A cysteine at the start of a helix, paired with another in the loop just before it, marked the binding site on the target, a heavy-metal-associated domain-containing protein from Eubacteriales. Around the pair lay glycine-bearing loops, a tyrosine and several acidic side chains.

Target sequence: MTKYKIKIDGMGCQKCVDNVERAFAGDGRIKQYEVKVGEAIVECDLTKEELKDLIDDAGYDLETVEEIEKM

The starting design, a helical minibinder of 87 residues: SREERYRRLMRLMRRAEDYLSDREVEEVIDIAEDEIRDMDEDDREHFEFMLRRIRSAFRAGNRERVRRYARQFRRRLEIRRRELAAQ

The two are predicted to dock like this:
Amino acid sequence: MTKYKIKIDGMGCQKCVDNVERAFAGDGRIKQYEVKVGEAIVECDLTKEELKDLIDDAGYDLETVEEIEKM
Amino acid sequence: SREERYRRLMRLMRRAEDYLSDREVEEVIDIAEDEIRDMDEDDREHFEFMLRRIRSAFRAGNRERVRRYARQFRRRLEIRRRELAAQ
């Protein structure tokens, strides 16, 4: 279980935020999330590469990822 | 039809992503603006936003961002088309 702070390119409106939230809600590896324009805090059982793939499949680009807590 | 509009937009975004010339990208942006104007309300605001990002990147001369944003637009169109086909 890892907590990441991420910046997401292409997520600049509320509909974009909604789209990313739906992608997170639909993936059982995502445990908690807080999404806002351009960035998110996410607790998940994903590696950085898996998180990038999830964001890419949702139609956006993971710009940066910072591991802020391992639980 | 809605399907035909989304296919046209996907082809337009592919042209922008290929970025063969500034003139072609400018034409693509103008045509896409007209296509989005006629979208159903559910999608119009979102794709208007996505086009504004492409236009802003184009005006700034940032070809890499134009390509990236066009790819994002095309991916969102693909996802939306699949959602609509599944009802």

Its third helix faced the target's cysteine loop and Lys15, while its arginine-rich fourth helix ran past the target's Asp9 and the stretch from Asp56 to Asp61. All structures and outcomes here came from computation, not experiment. Each trial altered the best design so far, called the parent.

Trial 1 put glutamate in place of His46, a third-helix residue that rested against the target's Lys15. Grafting this replacement onto the parent greatly improved its predicted grip, and it was kept. Glu46 stayed against Lys15 and formed hydrogen bonds to the target's Asn19 and Tyr60. The binder's Arg76 also moved its hydrogen bond from Asn19 to Tyr60 and was no longer close to the like-charged target Arg22. A polar side chain without a ring may simply have fitted this spot better.

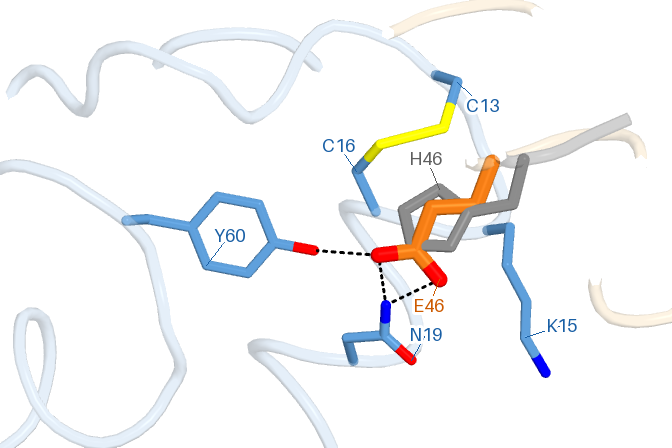
Glutamate (orange) in place of His46 (gray), with the target's Lys15, Asn19 and Tyr60 among the residues in blue. Each close-up shows one of several predicted models, with close polar atoms joined by dashes; the description keeps to bonds found in a majority of the models.

Trial 2 combined glutamine in place of both Glu45 and Phe49 with tyrosine in place of Arg76. On the target, Glu45 had grazed Cys13 to Lys15, Phe49 had covered Gly10, Gly12, Cys13 and Cys16, and Arg76 had hydrogen-bonded to Tyr60 and the Ala58 backbone. With these replacements, the binder was predicted to grip far worse, and the parent stayed. The variant could not be placed reliably on the target. Losing the bonds of Arg76 or the cover over the cysteines may have mattered, but the effects could not be separated.

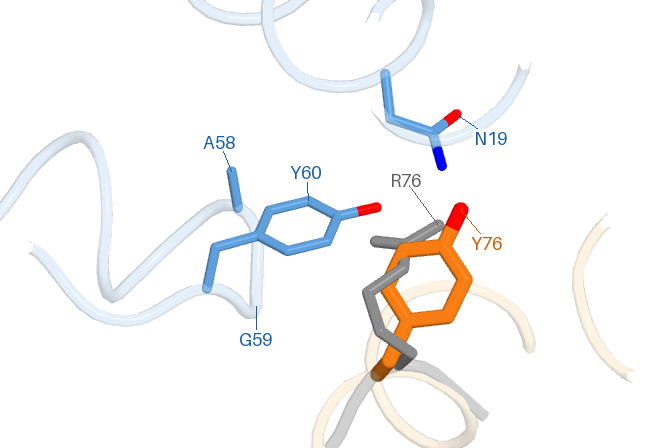
Tyrosine in place of Arg76, laid onto the parent's pose beside the target's Asn19, Ala58, Gly59 and Tyr60.

Trial 3 placed phenylalanine in place of Arg75, which reached from the fourth helix to hydrogen-bond with the backbone of the target's Asp56. With phenylalanine there, the modelled binder appeared to underperform the parent and was set aside. The ring lay against the target's Gly59, the backbone bond was gone, and the binder's Gln72 lost a hydrogen bond to the target's Asp9. A large, rigid ring may have sat awkwardly on this loop and disturbed its neighbours.

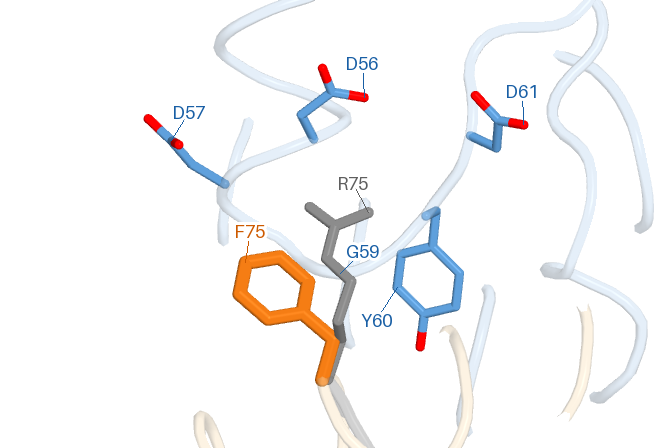
Phenylalanine in place of Arg75, near the target's Asp56, Gly59 and Asp61.

Trial 4 brought asparagine in place of Asp42, methionine in place of Phe49, leucine in place of Tyr69 and alanine in place of Glu83. Phe49 had covered the cysteine loop, while the other three had only brushed the target's Lys15, Asp9 and Arg22, respectively. Once these replacements were made, the computed interaction was severely undermined, and none was kept. No dependable bound arrangement emerged, so there were no new contacts to show which change was responsible.

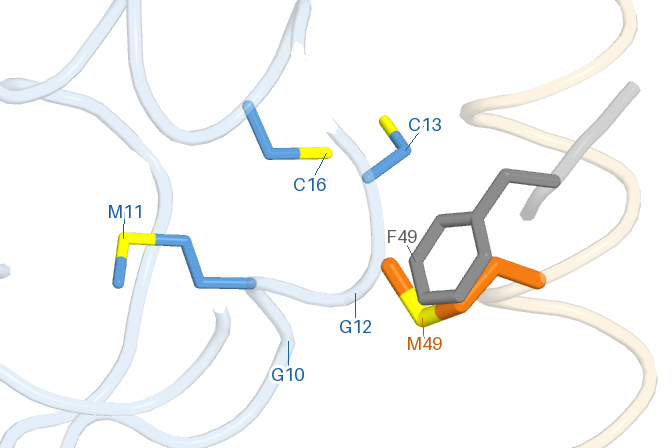
Methionine in place of Phe49, beside the target's Gly10, Gly12, Cys13 and Cys16.

Trial 5 introduced arginine in place of Asp34, asparagine in place of Arg53, histidine in place of Phe58 and lysine in place of Arg75. Arg53 had formed a salt bridge with the target's Asp9, and Arg75 had bonded to the backbone of its Asp56; the other two had no lasting contact. Grafting the set onto the parent improved its predicted grip, and all four were carried forward.

Lys75 kept the backbone bond, added a salt bridge to Asp56 and lay against the target's Gly59. Asn53 gave up the bridge to Asp9, but the binder's Tyr69 now leaned on that aspartate and hydrogen-bonded to it. Among smaller shifts, the binder's Glu46 lost its bond to the target's Tyr60. The fourth helix may have settled more closely onto the acidic surface, though no single replacement could take the credit.

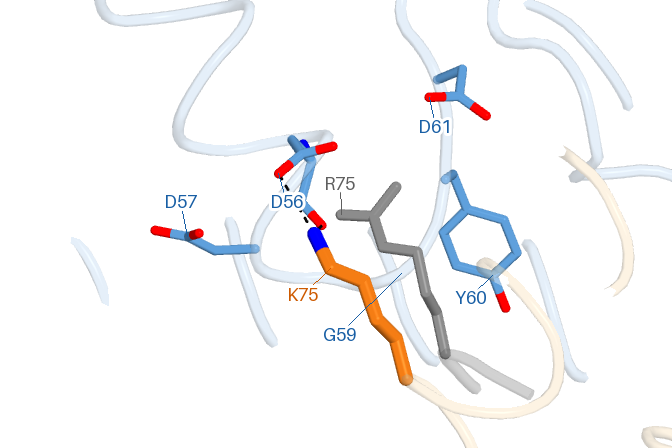
Lysine in place of Arg75, near the target's Asp56, Asp57 and Gly59.

Trial 6 used isoleucine in place of Met10, glutamine in place of Ser56 and lysine in place of Arg80. These binder residues, on the first, third and fourth helices, had no regular contact with the target. With the three replacements, the binder was predicted to grip better, and it became the parent. The new side chains did not engage the target either, so the contacts left the gain unexplained.

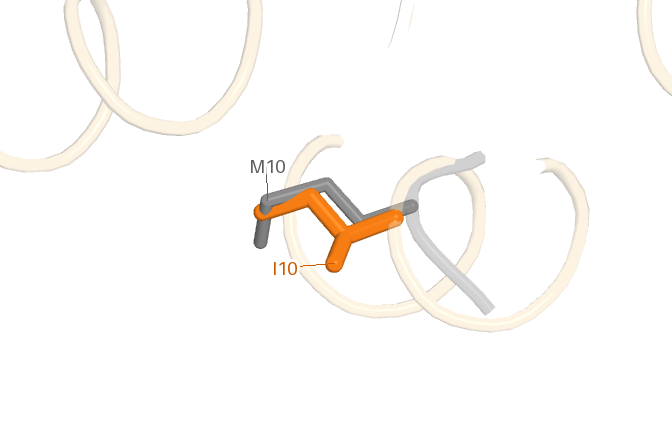
Isoleucine in place of Met10, with no target residue near enough to be drawn.

Trial 7 put asparagine in place of Glu46, which lay against the target's Lys15 and hydrogen-bonded to its Asn19. With asparagine there, the modelled binder appeared to match the parent, and glutamate was retained. Asn46 still met Lys15 but made no bond to Asn19. Neither that bond nor the negative charge therefore seemed essential, which suggested that the earlier gain owed much to exchanging the histidine ring for a slimmer polar group.

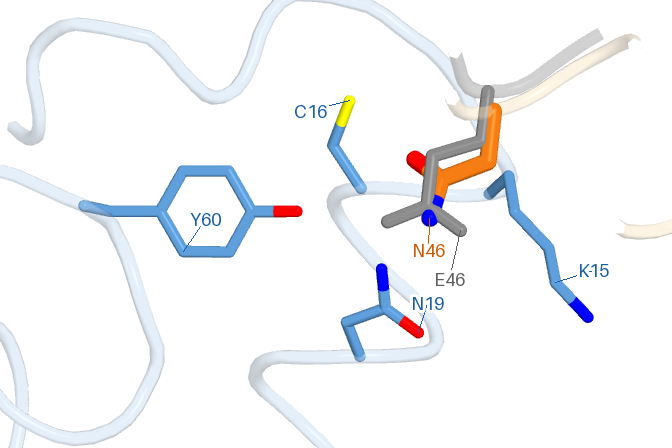
Asparagine in place of Glu46, with the target's Lys15, Cys16, Asn19 and Tyr60.

Trial 8 tested alanine in place of Tyr69, the fourth-helix residue that both leaned on and hydrogen-bonded to the target's Asp9. Once this replacement was made, the predicted interaction was greatly weakened, so tyrosine stayed. Ala69 fell short of the target, and the binder's Gln72 regained a bond to Asp9 while slipping off the target's Tyr60. Tyrosine probably suited the position because its ring offered a broad surface and carried a hydroxyl out to the aspartate.

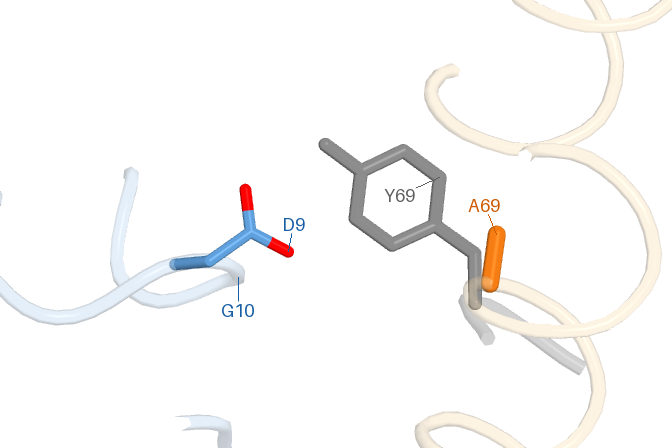
Alanine in place of Tyr69, opposite the target's Asp9 and Gly10.

Trial 9 set asparagine in place of Phe49, whose ring covered the target's Gly12, Cys13 and Cys16. With this replacement, the binder was expected to grip about the same, and the parent was unchanged. Asn49 touched the same residues and added hydrogen bonds to the backbone of the target's Gly10 and Gly12. Glycines leave their backbone accessible, so a short amide may have recovered through polar bonds what it gave up in nonpolar surface.

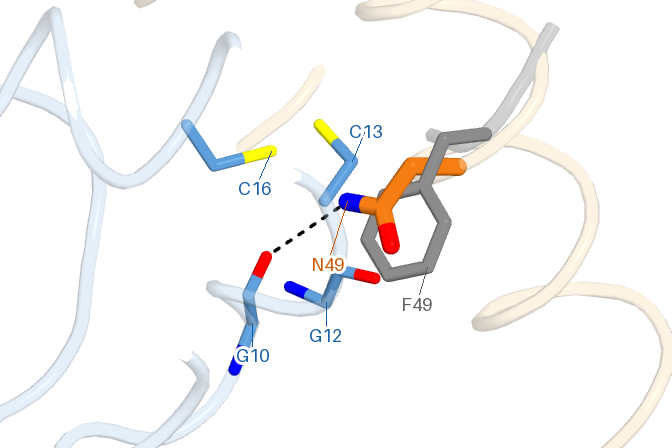
Asparagine in place of Phe49, beside the target's Gly10, Gly12, Cys13 and Cys16.

Trial 10 combined tyrosine in place of both Glu46 and Phe49 with asparagine in place of Arg71. Glu46 had met the target's Lys15 and Asn19, Phe49 its cysteines, and Arg71 had formed salt bridges with its Asp56 and Asp61. With all three in place, the binder appeared in the prediction to fall far short of the parent and was dropped. Its position on the target was uncertain. Two tyrosines a helical turn apart may have crowded the cysteine region, and the shorter, neutral Asn71 could not have supplied the salt bridges.

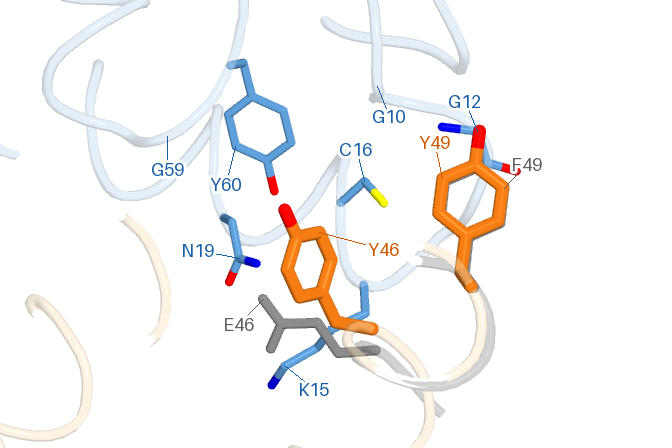
Tyrosines in place of Phe49 and Glu46, near the target's Gly12, Lys15, Cys16, Asn19 and Tyr60.

Trial 11 put glutamine in place of Ile79, which sat on the target's Ala58 from far along the fourth helix. Grafting it onto the parent sharply loosened the predicted grip, and it was not kept. Gln79 made no lasting contact. Alanine's side chain is only a methyl group, which probably favoured a hydrocarbon partner over an amide that is readily solvated by water.

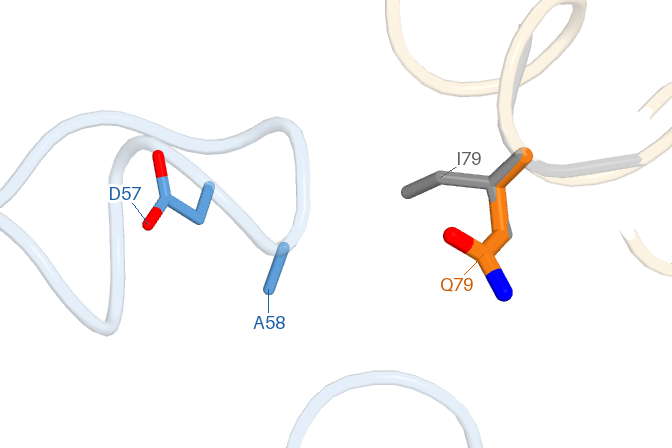
Glutamine in place of Ile79, beside the target's Asp57 and Ala58.

Trial 12 tried valine in place of Ile79, at the same contact with the target's Ala58. With valine, the binder was computed to grip worse, though the loss was smaller than with glutamine, and isoleucine remained. Val79 left Ala58 and only skimmed the target's Asp57. Valine is nonpolar but one carbon shorter, so reach seemed to matter here as well as chemistry.

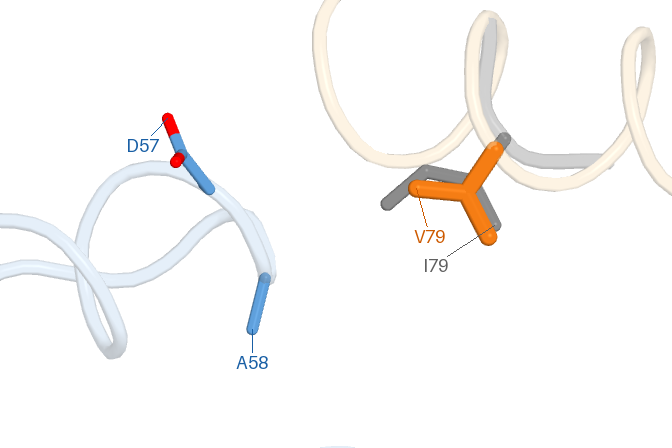
Valine in place of Ile79, beside the target's Asp57 and Ala58.

Trial 13 brought glutamine in place of Arg68, phenylalanine in place of Arg71 and leucine in place of Gln72. Between them, the arginines had formed salt bridges with the target's Asp9, Asp56 and Asp61, while Gln72 had bonded to Asp61 and the Asp9 backbone. Once the replacements were made, the modelled interaction was badly undermined, and the parent stood. Gln68 and Phe71 lost touch with the target, Leu72 merely rested on its Tyr60, and the binder's Phe49, Lys75 and Arg76 each lost a contact too. Stripping charges and hydrogen-bond donors from opposite an acidic patch was the likely cause, although each residue's share was unknown.

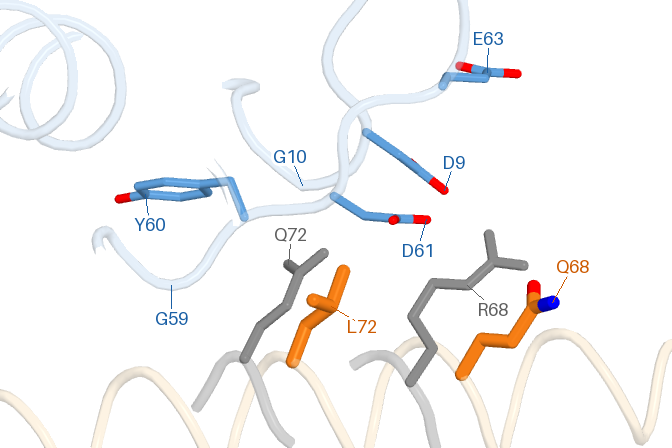
Leucine in place of Gln72 and glutamine in place of Arg68, with the target's Asp9, Tyr60, Asp61 and Glu63.

Trial 14 used valine in place of Ile36, a second-helix residue with no persistent target contact. With valine there, the binder was predicted to match the parent, which was retained. Val36 also stayed clear of the target, and the fold presumably tolerated the small trim.

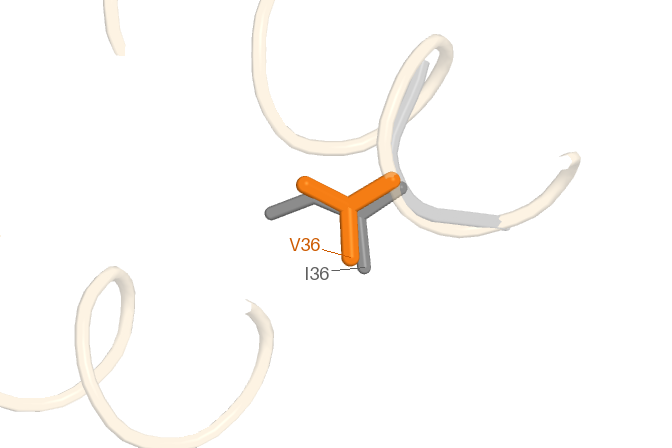
Valine in place of Ile36, with no target residue close enough to show.

Trial 15 put valine in place of Lys75, which held the target's Asp56 through a salt bridge and a backbone hydrogen bond. Grafting valine onto the parent improved its predicted grip, and the replacement was carried forward. Val75 gave up both bonds and nestled against the target's Gly59. The binder's Arg71 meanwhile traded its own bridge to Asp56 for a hydrogen bond to the backbone of the target's Tyr60. Phenylalanine had also reached Gly59 yet fared poorly, so compactness probably counted for more than nonpolar character alone.

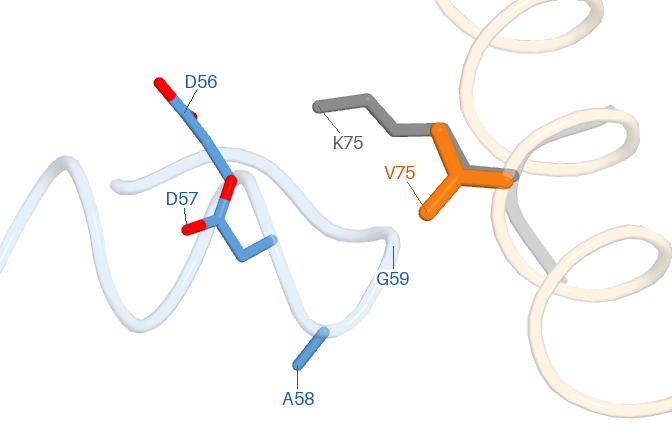
Valine in place of Lys75, along the target's Asp56 to Gly59.

Trial 16 combined methionine in place of Glu46 with tyrosine in place of both Met50 and Val75. Glu46 had engaged the target's Lys15 and Asn19, while Met50 had brushed its Gly59 and Val75 had pressed against it. Once these replacements were made, the predicted interaction was far weaker, and they were discarded. No trustworthy complex was obtained. Two large rings near Gly59 may have crowded the loop, as phenylalanine at position 75 had suggested, but the methionine could also have contributed.

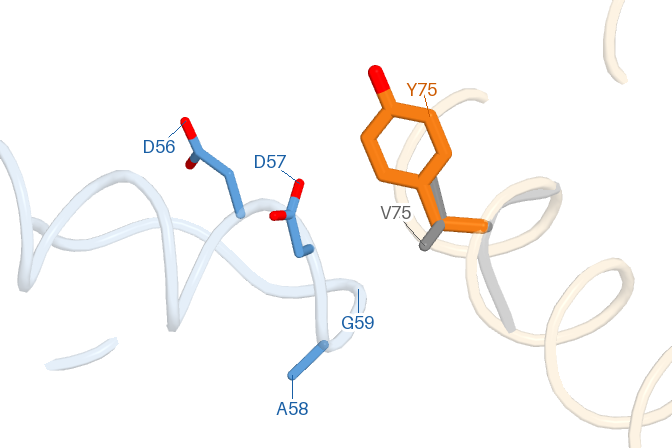
Tyrosine in place of Val75, laid onto the parent's pose along the target's Asp56 to Gly59.

The best design overall came from trial 15: SREERYRRLIRLMRRAEDYLSDREVEEVIDIAEREIRDMDEDDREEFEFMLRNIRQAHRAGNRERVRRYARQFRVRLEIKRRELAAQ

It differed from the start in carrying Ile10, Arg34, Glu46, Asn53, Gln56, His58, Val75 and Lys80. Its interface was modelled with confidence, and it was predicted to bind far better than the starting design.

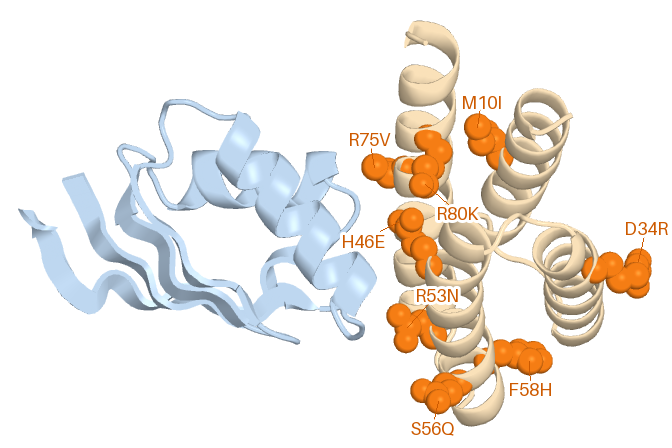
The whole final complex, with the target in pale blue, the binder in pale orange and the side chains that differ from the start as orange spheres.

Taken together, the predictions favoured a binder that met the target's acidic strands, at Asp9, Asp61 and Glu63, with positive charges and hydrogen-bond donors. The binder's Arg65, Arg68, Tyr69, Arg71 and Gln72 filled that role, with the clearest individual evidence for Tyr69. Further along, they favoured a compact side chain such as valine at position 75 against the target's Gly59, and a nonpolar one with isoleucine's reach at 79 against its Ala58. The binder's Arg76 bonded to the target's Asn19 and Ala58 backbone, though it again lay near Arg22 and was never replaced alone.

On the third helix, where the binder's Asp42 paired with the target's Lys15, the predictions favoured a slim polar residue at 46, either glutamate or asparagine, and accepted phenylalanine or asparagine at 49 over the cysteines. They disfavoured histidine at 46, an aromatic ring at 75, a polar or shortened side chain at 79, cutting Tyr69 back to alanine, and removing the charged and polar partners of the target's aspartates as a group.